# A minibinder against a NifU N-terminal domain

The binder covers a largely hydrophobic, helical surface of the target and reaches into an adjoining loop that carries cysteine and acidic residues. The target is a NIF system FeS cluster assembly NifU N-terminal domain-containing protein from unclassified Elusimicrobiota. The 70-residue minibinder meets it through its second and third helices and the loop between them.

Target sequence: MNNYADEALKRMGVLAGKIEGYEELRKKVIAGLRKNYSDTAIRCFIEKKNYGALPDSDAYARLTGPCGDTMEFYLKVRGGQIKKVSFTTDGCESSVACGQMVSEEITGRSAEEVMELTQKKILAAIGKFPEESFHCALLAVNTAKAAVRNYRERKNDKG

Starting binder sequence: SEERIEELLEKLRKEMGEPYEGYVDVLEEYLETFKKHAKSVIEVFKEFAKERGFDESVLELFEELIEEVA

Co-folded model of the target and the binder:
Amino acid sequence: MNNYADEALKRMGVLAGKIEGYEELRKKVIAGLRKNYSDTAIRCFIEKKNYGALPDSDAYARLTGPCGDTMEFYLKVRGGQIKKVSFTTDGCESSVACGQMVSEEITGRSAEEVMELTQKKILAAIGKFPEESFHCALLAVNTAKAAVRNYRERKNDKG
Amino acid sequence: SEERIEELLEKLRKEMGEPYEGYVDVLEEYLETFKKHAKSVIEVFKEFAKERGFDESVLELFEELIEEVA
Repeated sequence: MNNYADEALKRMGVLAGKIEGYEELRKKVIAGLRKNYSDTAIRCFIEKKNYGALPDSDAYARLTGPCGDTMEFYLKVRGGQIKKVSFTTDGCESSVACGQMVSEEITGRSAEEVMELTQKKILAAIGKFPEESFHCALLAVNTAKAAVRNYRERKNDKG
Repeated sequence: SEERIEELLEKLRKEMGEPYEGYVDVLEEYLETFKKHAKSVIEVFKEFAKERGFDESVLELFEELIEEVA
């Protein structure tokens, strides 16, 4: 079933109301996005389930990339594993998609596994994605790693 | 500018009227989501309005919106 983007946009449209002809409108929007994005990427920036600040996080980082985009990651860690992930960005939908994909990839992982994450792995998981946006994947990976490093430093320092 | 975009969306709501205020609400939600692709999204909405017989005054508002997000 390769219609994840279509399903994500259906959920979005339900909130906007019951509009005659909405299904046709939605499908045309999706068709346009598919020129540059995989269905996975589209789902990520539409659903963005992990988007938002997370009070009471155990780990946090904020990085600004060369493009000027800023990304934040918030992590809750329990039993050596990342149990909850949240992120924010002031970047475009490509940055949102990358932050969301990193969030999905690192949930349930150990800190060590997060430190092995790469831009290449994230781009492979996303699929079709514009080359001019590849830097968004690197920013997301580096920000998540920075959050893990900050967590490890604070845990080791005991305060 | 964001203020101009809000202004154009309100004009569209008035010009399109009921029952099409919902279309403009959906457009606004999409523009908040698809910032890099805002132009192509608005083009889809414009063609949809054209198919429903809206006149040139409405279509011109969509063109102004496209210029504002470009």

All structures and binding effects here are computed, and only experiments could confirm them. Every mutation is in the binder, and each variant is built on and compared with the best design so far.

## The start of helix 3

His37→Met replaces a histidine that rests against target Leu33 and Tyr37 and hydrogen-bonds to target Glu93 through both backbone and side chain. Following this mutation, the binder is predicted to bind more tightly, and Met37 is carried forward. Methionine keeps the packing and the backbone bond while giving up the side-chain bond. A flexible, nonpolar residue probably suits this partly buried site better than a polar ring.

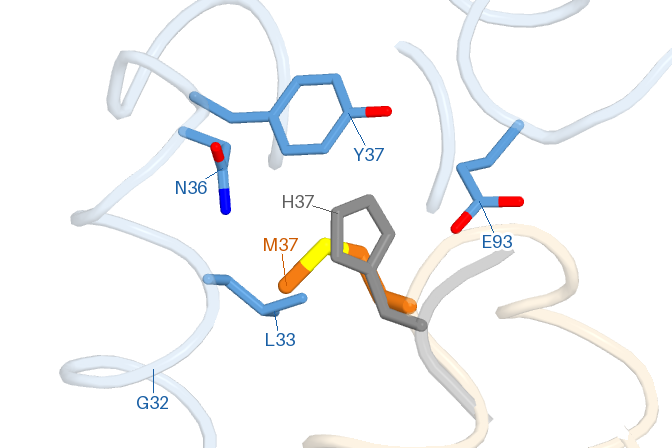
His37→Met near target Leu33, Tyr37 and Glu93, with the old side chain gray, the new one orange and target residues blue. The close-ups each come from a single predicted structure, whose polar contacts are dashed; the text follows the consensus of the predictions, so the two can differ.

## The helical face and its edges

Tyr23→Trp comes with Phe34→Glu. Tyr23 touches target Ile19 and Leu25 and hydrogen-bonds to the target's Glu20 backbone, while Phe34 sits among target Leu9, Leu33, Phe45 and Ile46. In predicted binding, the pair makes the binder far inferior to the best design so far. No reliable binding arrangement emerges. Burying a carboxylate in a hydrophobic pocket is probably costly, though the bulky tryptophan may also contribute.

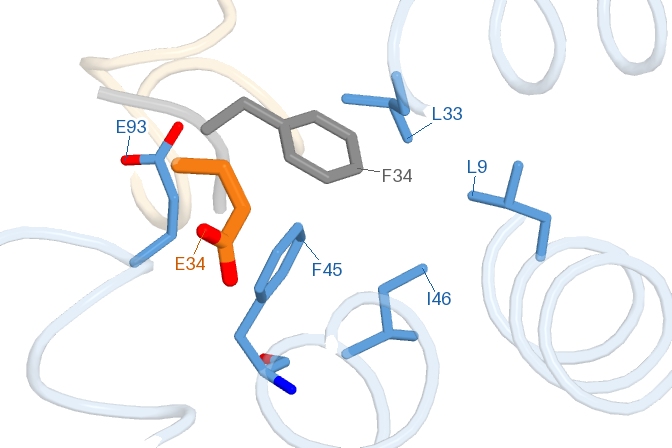
Phe34→Glu, laid onto the earlier design's pose, near target Leu9, Leu33, Phe45 and Ile46.

Tyr23→Phe removes the hydroxyl from that same tyrosine, and Glu29→Pro replaces a residue lying against target Met12. Due to these mutations, the modelled interaction is undermined. Both new residues only graze their former partners, and the bond to target Glu20 disappears. Proline in mid-helix may distort helix 2, but its effect is not isolated.

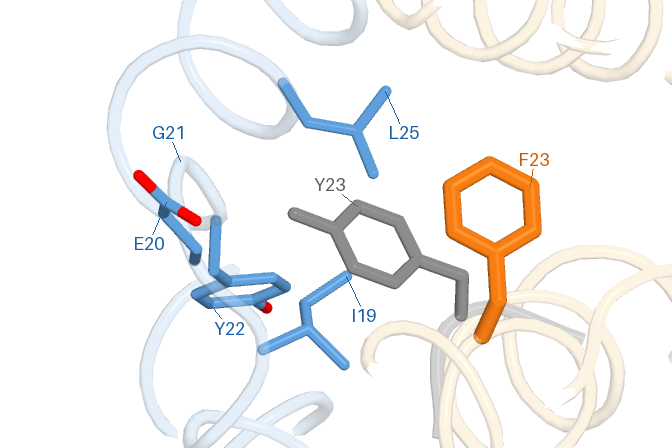
Tyr23→Phe near target Ile19, Glu20 and Leu25.

Phe34→Met alters the pocket residue, while Phe45→Tyr adds a hydroxyl to the binder ring that contacts target Leu25. Following these changes, the binder is expected to bind far less tightly. Its placement becomes uncertain. Even conservative substitutions may upset close nonpolar packing, and either could be responsible.

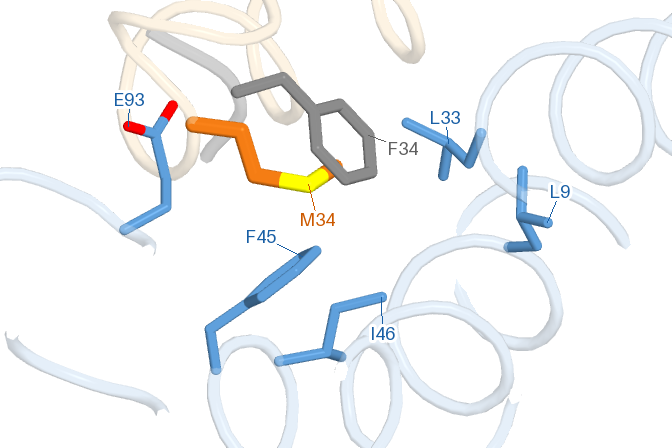
Phe34→Met near target Leu9, Leu33, Phe45 and Ile46.

Glu29→Leu and Phe45→Arg change the residues facing target Met12 and Leu25, respectively. In terms of computed binding, they leave the binder far inferior. The model finds no dependable complex, plausibly because arginine brings charge to a nonpolar contact, although the leucine cannot be cleared.

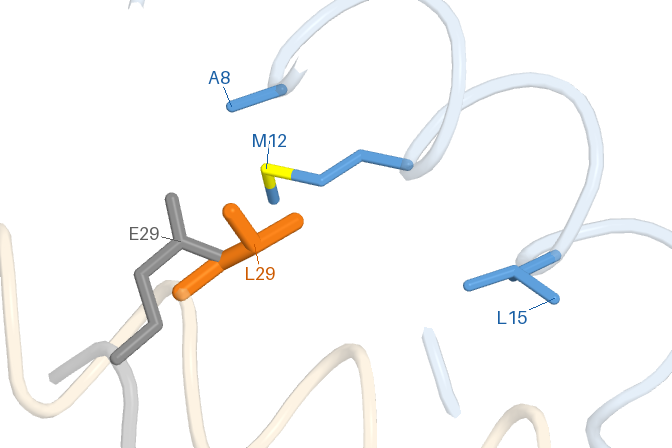
Glu29→Leu near target Ala8, Met12 and Leu15.

Tyr30→Ile is paired with Phe48→Glu. Tyr30 contacts target Leu9, Met12 and Val29 and hydrogen-bonds to target Tyr22, while Phe48 covers target Gly21 and Leu25. Due to the pair, the predicted interaction is severely undermined. The binder has no well-defined position, perhaps because aromatic surface is removed from both helices at once.

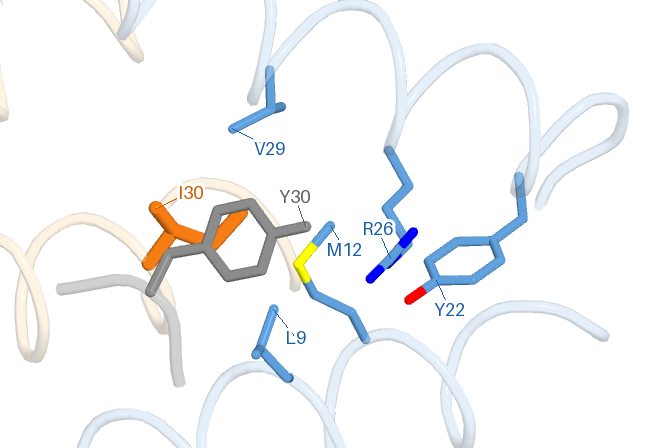
Tyr30→Ile near target Leu9, Met12, Tyr22 and Val29.

Pro19→Glu changes a helix 2 residue that only brushes target Ile19. Following this mutation, the binder is predicted to bind about as tightly as before, and Pro19 stays. The glutamate makes no lasting contact, consistent with a peripheral position, although binder Arg52 gains a hydrogen bond to the target's Glu20 backbone.

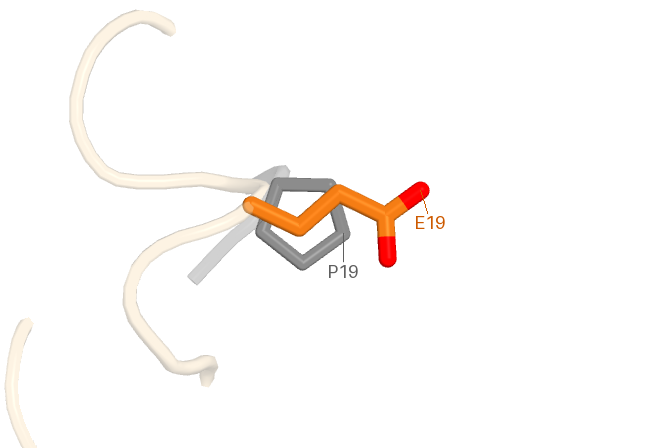
Pro19→Glu, with no target residue close enough to be drawn.

## The connecting loop and helix 3

Lys36→Gly removes a side chain that lies against target Cys92 and hydrogen-bonds to target Ser133, at a position whose backbone bonds to target Glu93. For predicted binding, this makes the binder far inferior. Glycine retains only a faint contact with target Glu93, and a new contact between binder Met37 and target Phe45 does not compensate. Since even the backbone bond goes, lysine probably helps hold the loop in place.

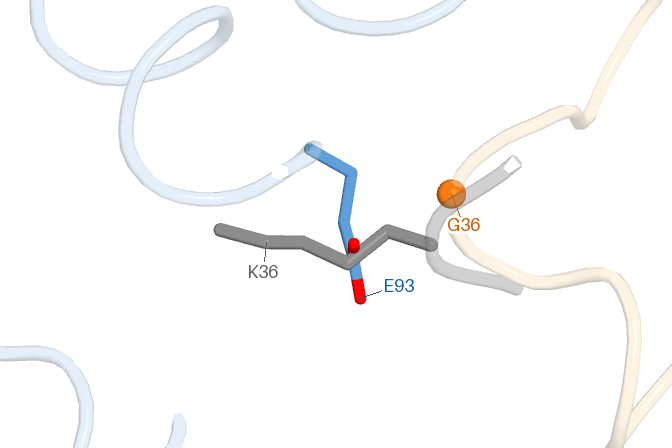
Lys36→Gly near target Glu93, with the old binder laid onto the new pose.

Phe45→Val and Phe48→Leu shrink the binder's rings around target Leu25, of which Phe48 also reaches target Gly21. Due to these mutations, the computed interaction is greatly weakened. No convincing complex forms in the model. Both replacements are hydrophobic, which suggests that size or shape matters at one or both positions.

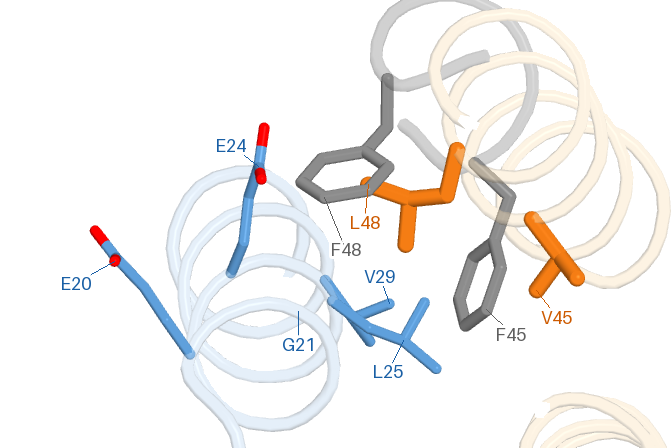
Phe45→Val and Phe48→Leu near target Gly21, Leu25 and Val29.

Phe34→His and Lys36→Asn alter the residue in the hydrophobic pocket and the lysine that reaches target Cys92 and Ser133. Following both changes, the binder is expected to bind far less tightly. Its position is unresolved. Histidine may be too polar for the pocket, and asparagine too short to stand in for lysine.

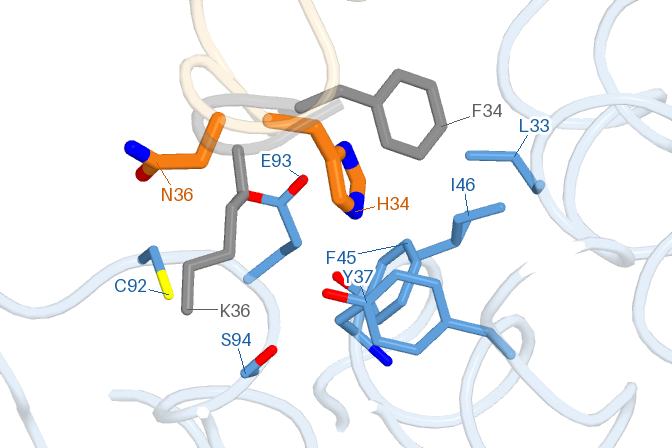
Phe34→His and Lys36→Asn, laid onto the earlier design's pose, near target Leu33, Phe45, Cys92 and Glu93.

Glu29→Phe, beside target Met12, accompanies Met37→Arg, beside target Leu33 and Tyr37. In modelled binding, the combination leaves the binder far inferior. It cannot be placed reliably. Arginine may fit poorly in the site methionine fills, despite the nearby target Glu93, but the phenylalanine could also be at fault.

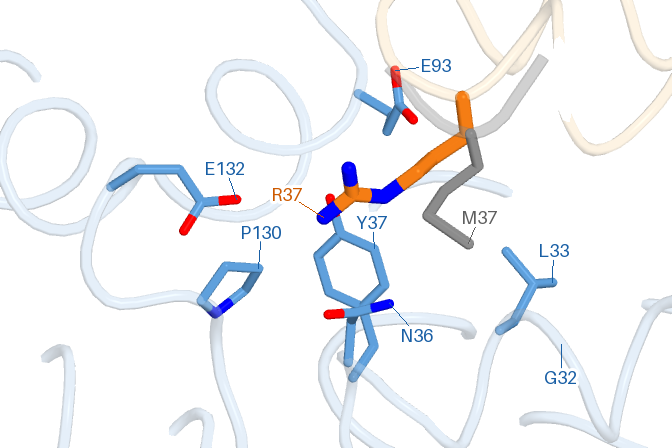
Met37→Arg near target Leu33, Tyr37 and Glu93.

Glu51→Val replaces a residue that forms a salt bridge with target Lys28 while lying near the like-charged target Glu24. Due to this mutation, the predicted interaction is undermined. Valine makes no persistent target contact, so the salt bridge appears to be worth more than the nearby repulsion costs.

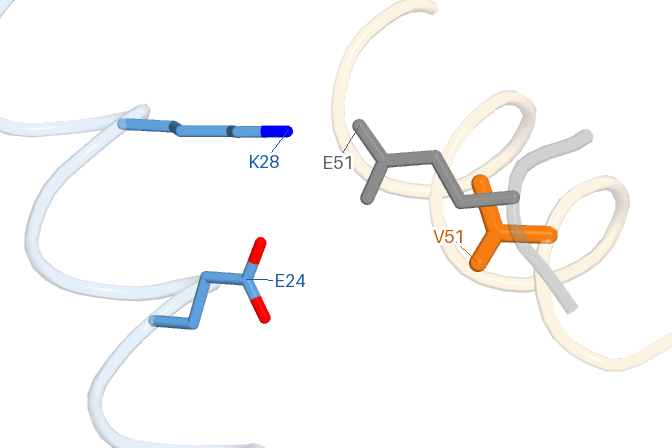
Glu51→Val near target Glu24 and Lys28.

## Helix 2 and the loop

Tyr30→Asp and Phe34→Leu replace the aromatic residues that flank target Leu9 and reach target Met12 and Ile46, respectively. Following these mutations, the binder is predicted to bind about as tightly as the best design so far, and neither is adopted here. Asp30 forms a salt bridge with target Arg26, and Leu34 touches target Leu33, Phe45 and Glu93. Binder Glu29 pairs with target Arg11, and binder Thr33 bonds to target Lys48. These polar gains may offset lost packing around target Met12 and Ala16.

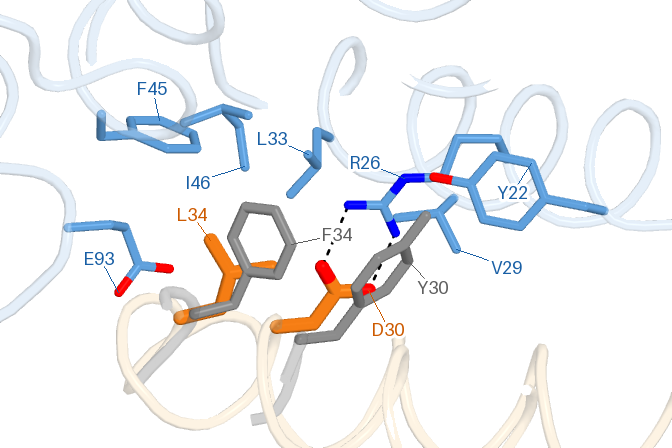
Tyr30→Asp and Phe34→Leu near target Arg26, Leu33, Phe45 and Glu93.

Lys35→Arg changes a loop residue that engages target Glu93 through its backbone. In expected binding, it puts the binder on par with the best design so far, and Lys35 stays. Arginine keeps that bond, touches target Cys92 and hydrogen-bonds to the backbone of target Asp90 and Gly91. These added contacts bring no clear benefit.

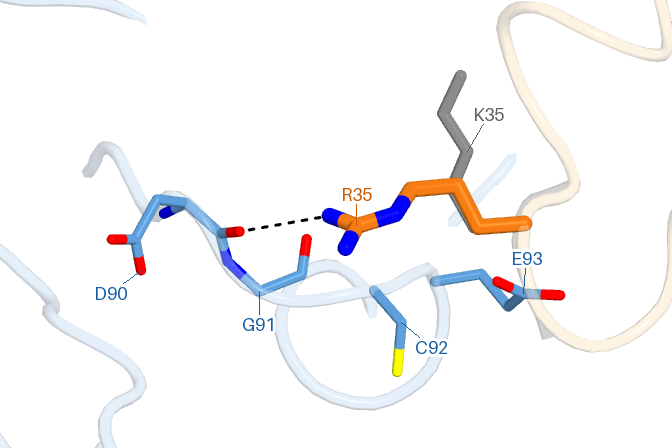
Lys35→Arg near target Asp90, Gly91, Cys92 and Glu93.

Tyr23→Leu is combined with Phe34→Leu, replacing the tyrosine beside target Ile19, Glu20 and Leu25 and the phenylalanine in the pocket. Due to the pair, the predicted interaction is strongly reinforced, and both are carried forward. Leu23 touches target Ile19, and Leu34 meets target Phe45 and Glu93. Elsewhere, binder Tyr20 gains contact with target Ile19, and binder Asp25 and Val26 with target Leu15. Smaller side chains may let helix 2 settle differently, but neither mutation is tested alone.

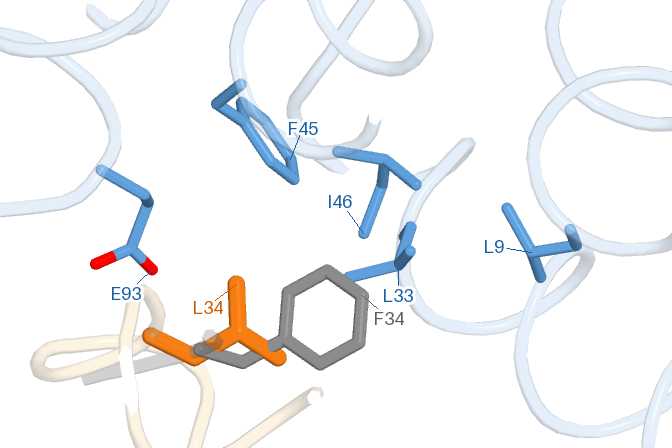
Phe34→Leu near target Leu9, Leu33, Phe45, Ile46 and Glu93.

## The margins of the helices

Gly22→Pro changes a residue that skims target Leu15, Ala16 and Ile19, while Ser40→Phe changes one with no stable target contact. Following these mutations, the binder is predicted to bind more tightly, and both are carried forward. Pro22 nestles against target Leu15 and Ala16, and Phe40 covers target Val29 and Gly32. The added nonpolar surface probably outweighs the contacts with target Ile19 and Leu15 that binder Leu23, Asp25 and Val26 give up, though the credit cannot be divided.

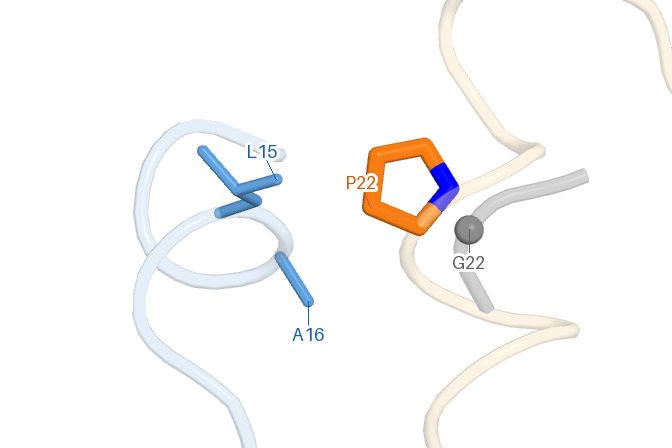
Gly22→Pro near target Leu15 and Ala16.

## The loop and the aromatic contacts

Lys35→His replaces a lysine that now bonds to the target's Asp90 backbone, lies along target Gly91 and Cys92, and keeps its backbone bond to target Glu93. In computed binding, the variant is on par with the best design so far, and Lys35 remains. Histidine preserves the Cys92 contact and backbone bond, while binder Arg52 gains a salt bridge with target Glu20. The backbone seems to matter more here than the side chain.

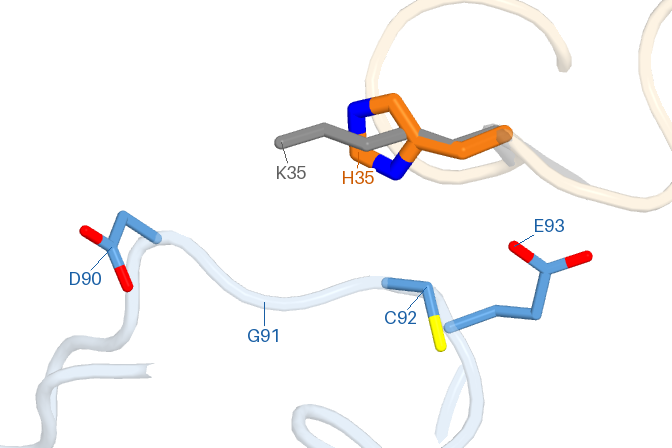
Lys35→His near target Asp90, Gly91, Cys92 and Glu93.

Lys36→Asp and Phe48→Lys alter the residues reaching target Cys92 and Ser133 and target Gly21 and Leu25, respectively. Due to these changes, the modelled interaction is severely undermined. Asp36 keeps the backbone bond to target Glu93 but brings like charge close to it and loses target Ser133. Lys48 retains only target Leu25. Repulsion and reduced packing may both contribute.

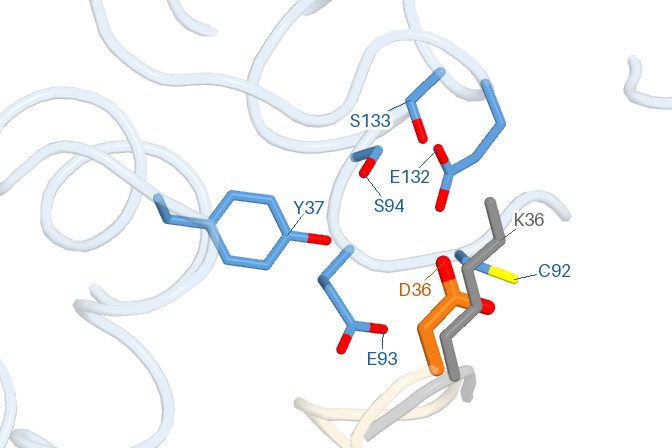
Lys36→Asp near target Cys92, Glu93 and Ser133.

Tyr30→Phe changes the ring now among target Leu9, Met12, Val29 and Ile46, and Phe45→Glu changes the one against target Leu25. Following the pair, the binder is expected to bind far less tightly. No trustworthy arrangement is found. Charge at a nonpolar contact seems a likelier cause than the missing hydroxyl, though the two are not separated.

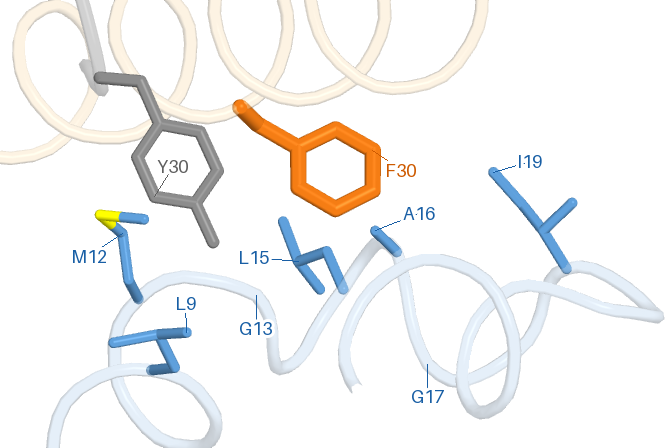
Tyr30→Phe, laid onto the earlier design's pose, near target Leu9, Met12 and Ala16.

## The whole interface

The best design overall carries Gly22→Pro, Tyr23→Leu, Phe34→Leu, His37→Met and Ser40→Phe. It has a confidently modelled interface and is predicted to bind far better than the starting design.

Final binder sequence: SEERIEELLEKLRKEMGEPYEPLVDVLEEYLETLKKMAKFVIEVFKEFAKERGFDESVLELFEELIEEVA

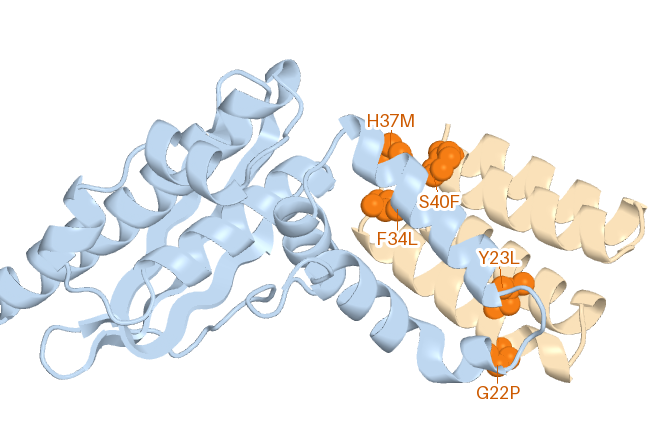
The final complex, with the target pale blue, the binder pale orange and side chains that differ from the start as orange spheres.

The predictions favor a binder that covers the target's helices with nonpolar side chains. On helix 3, this means Met37 against target Leu33, Phe40 over target Val29 and Gly32, and Phe45 and Phe48 around target Leu25. On helix 2 and the loop, they favor Pro22 against target Leu15 and Ala16, with leucines at binder positions 23 and 34. Binder Tyr30 spans target Leu9, Met12 and Val29, although aspartate is tolerated there alongside Leu34. Apart from Met37, these preferences rest on paired mutations.

The favored polar anchors are backbone bonds from binder positions 35 to 37 to target Glu93, the long, positive Lys36 reaching target Ser133, and the acidic Glu51 facing target Lys28. Binder positions 19 and 35 appear more permissive. The predictions argue against shortening Lys36 or removing the Glu51 charge and, less directly, against replacing Phe45 or Phe48, putting charge at binder positions 34 or 37, or placing proline in the middle of helix 2.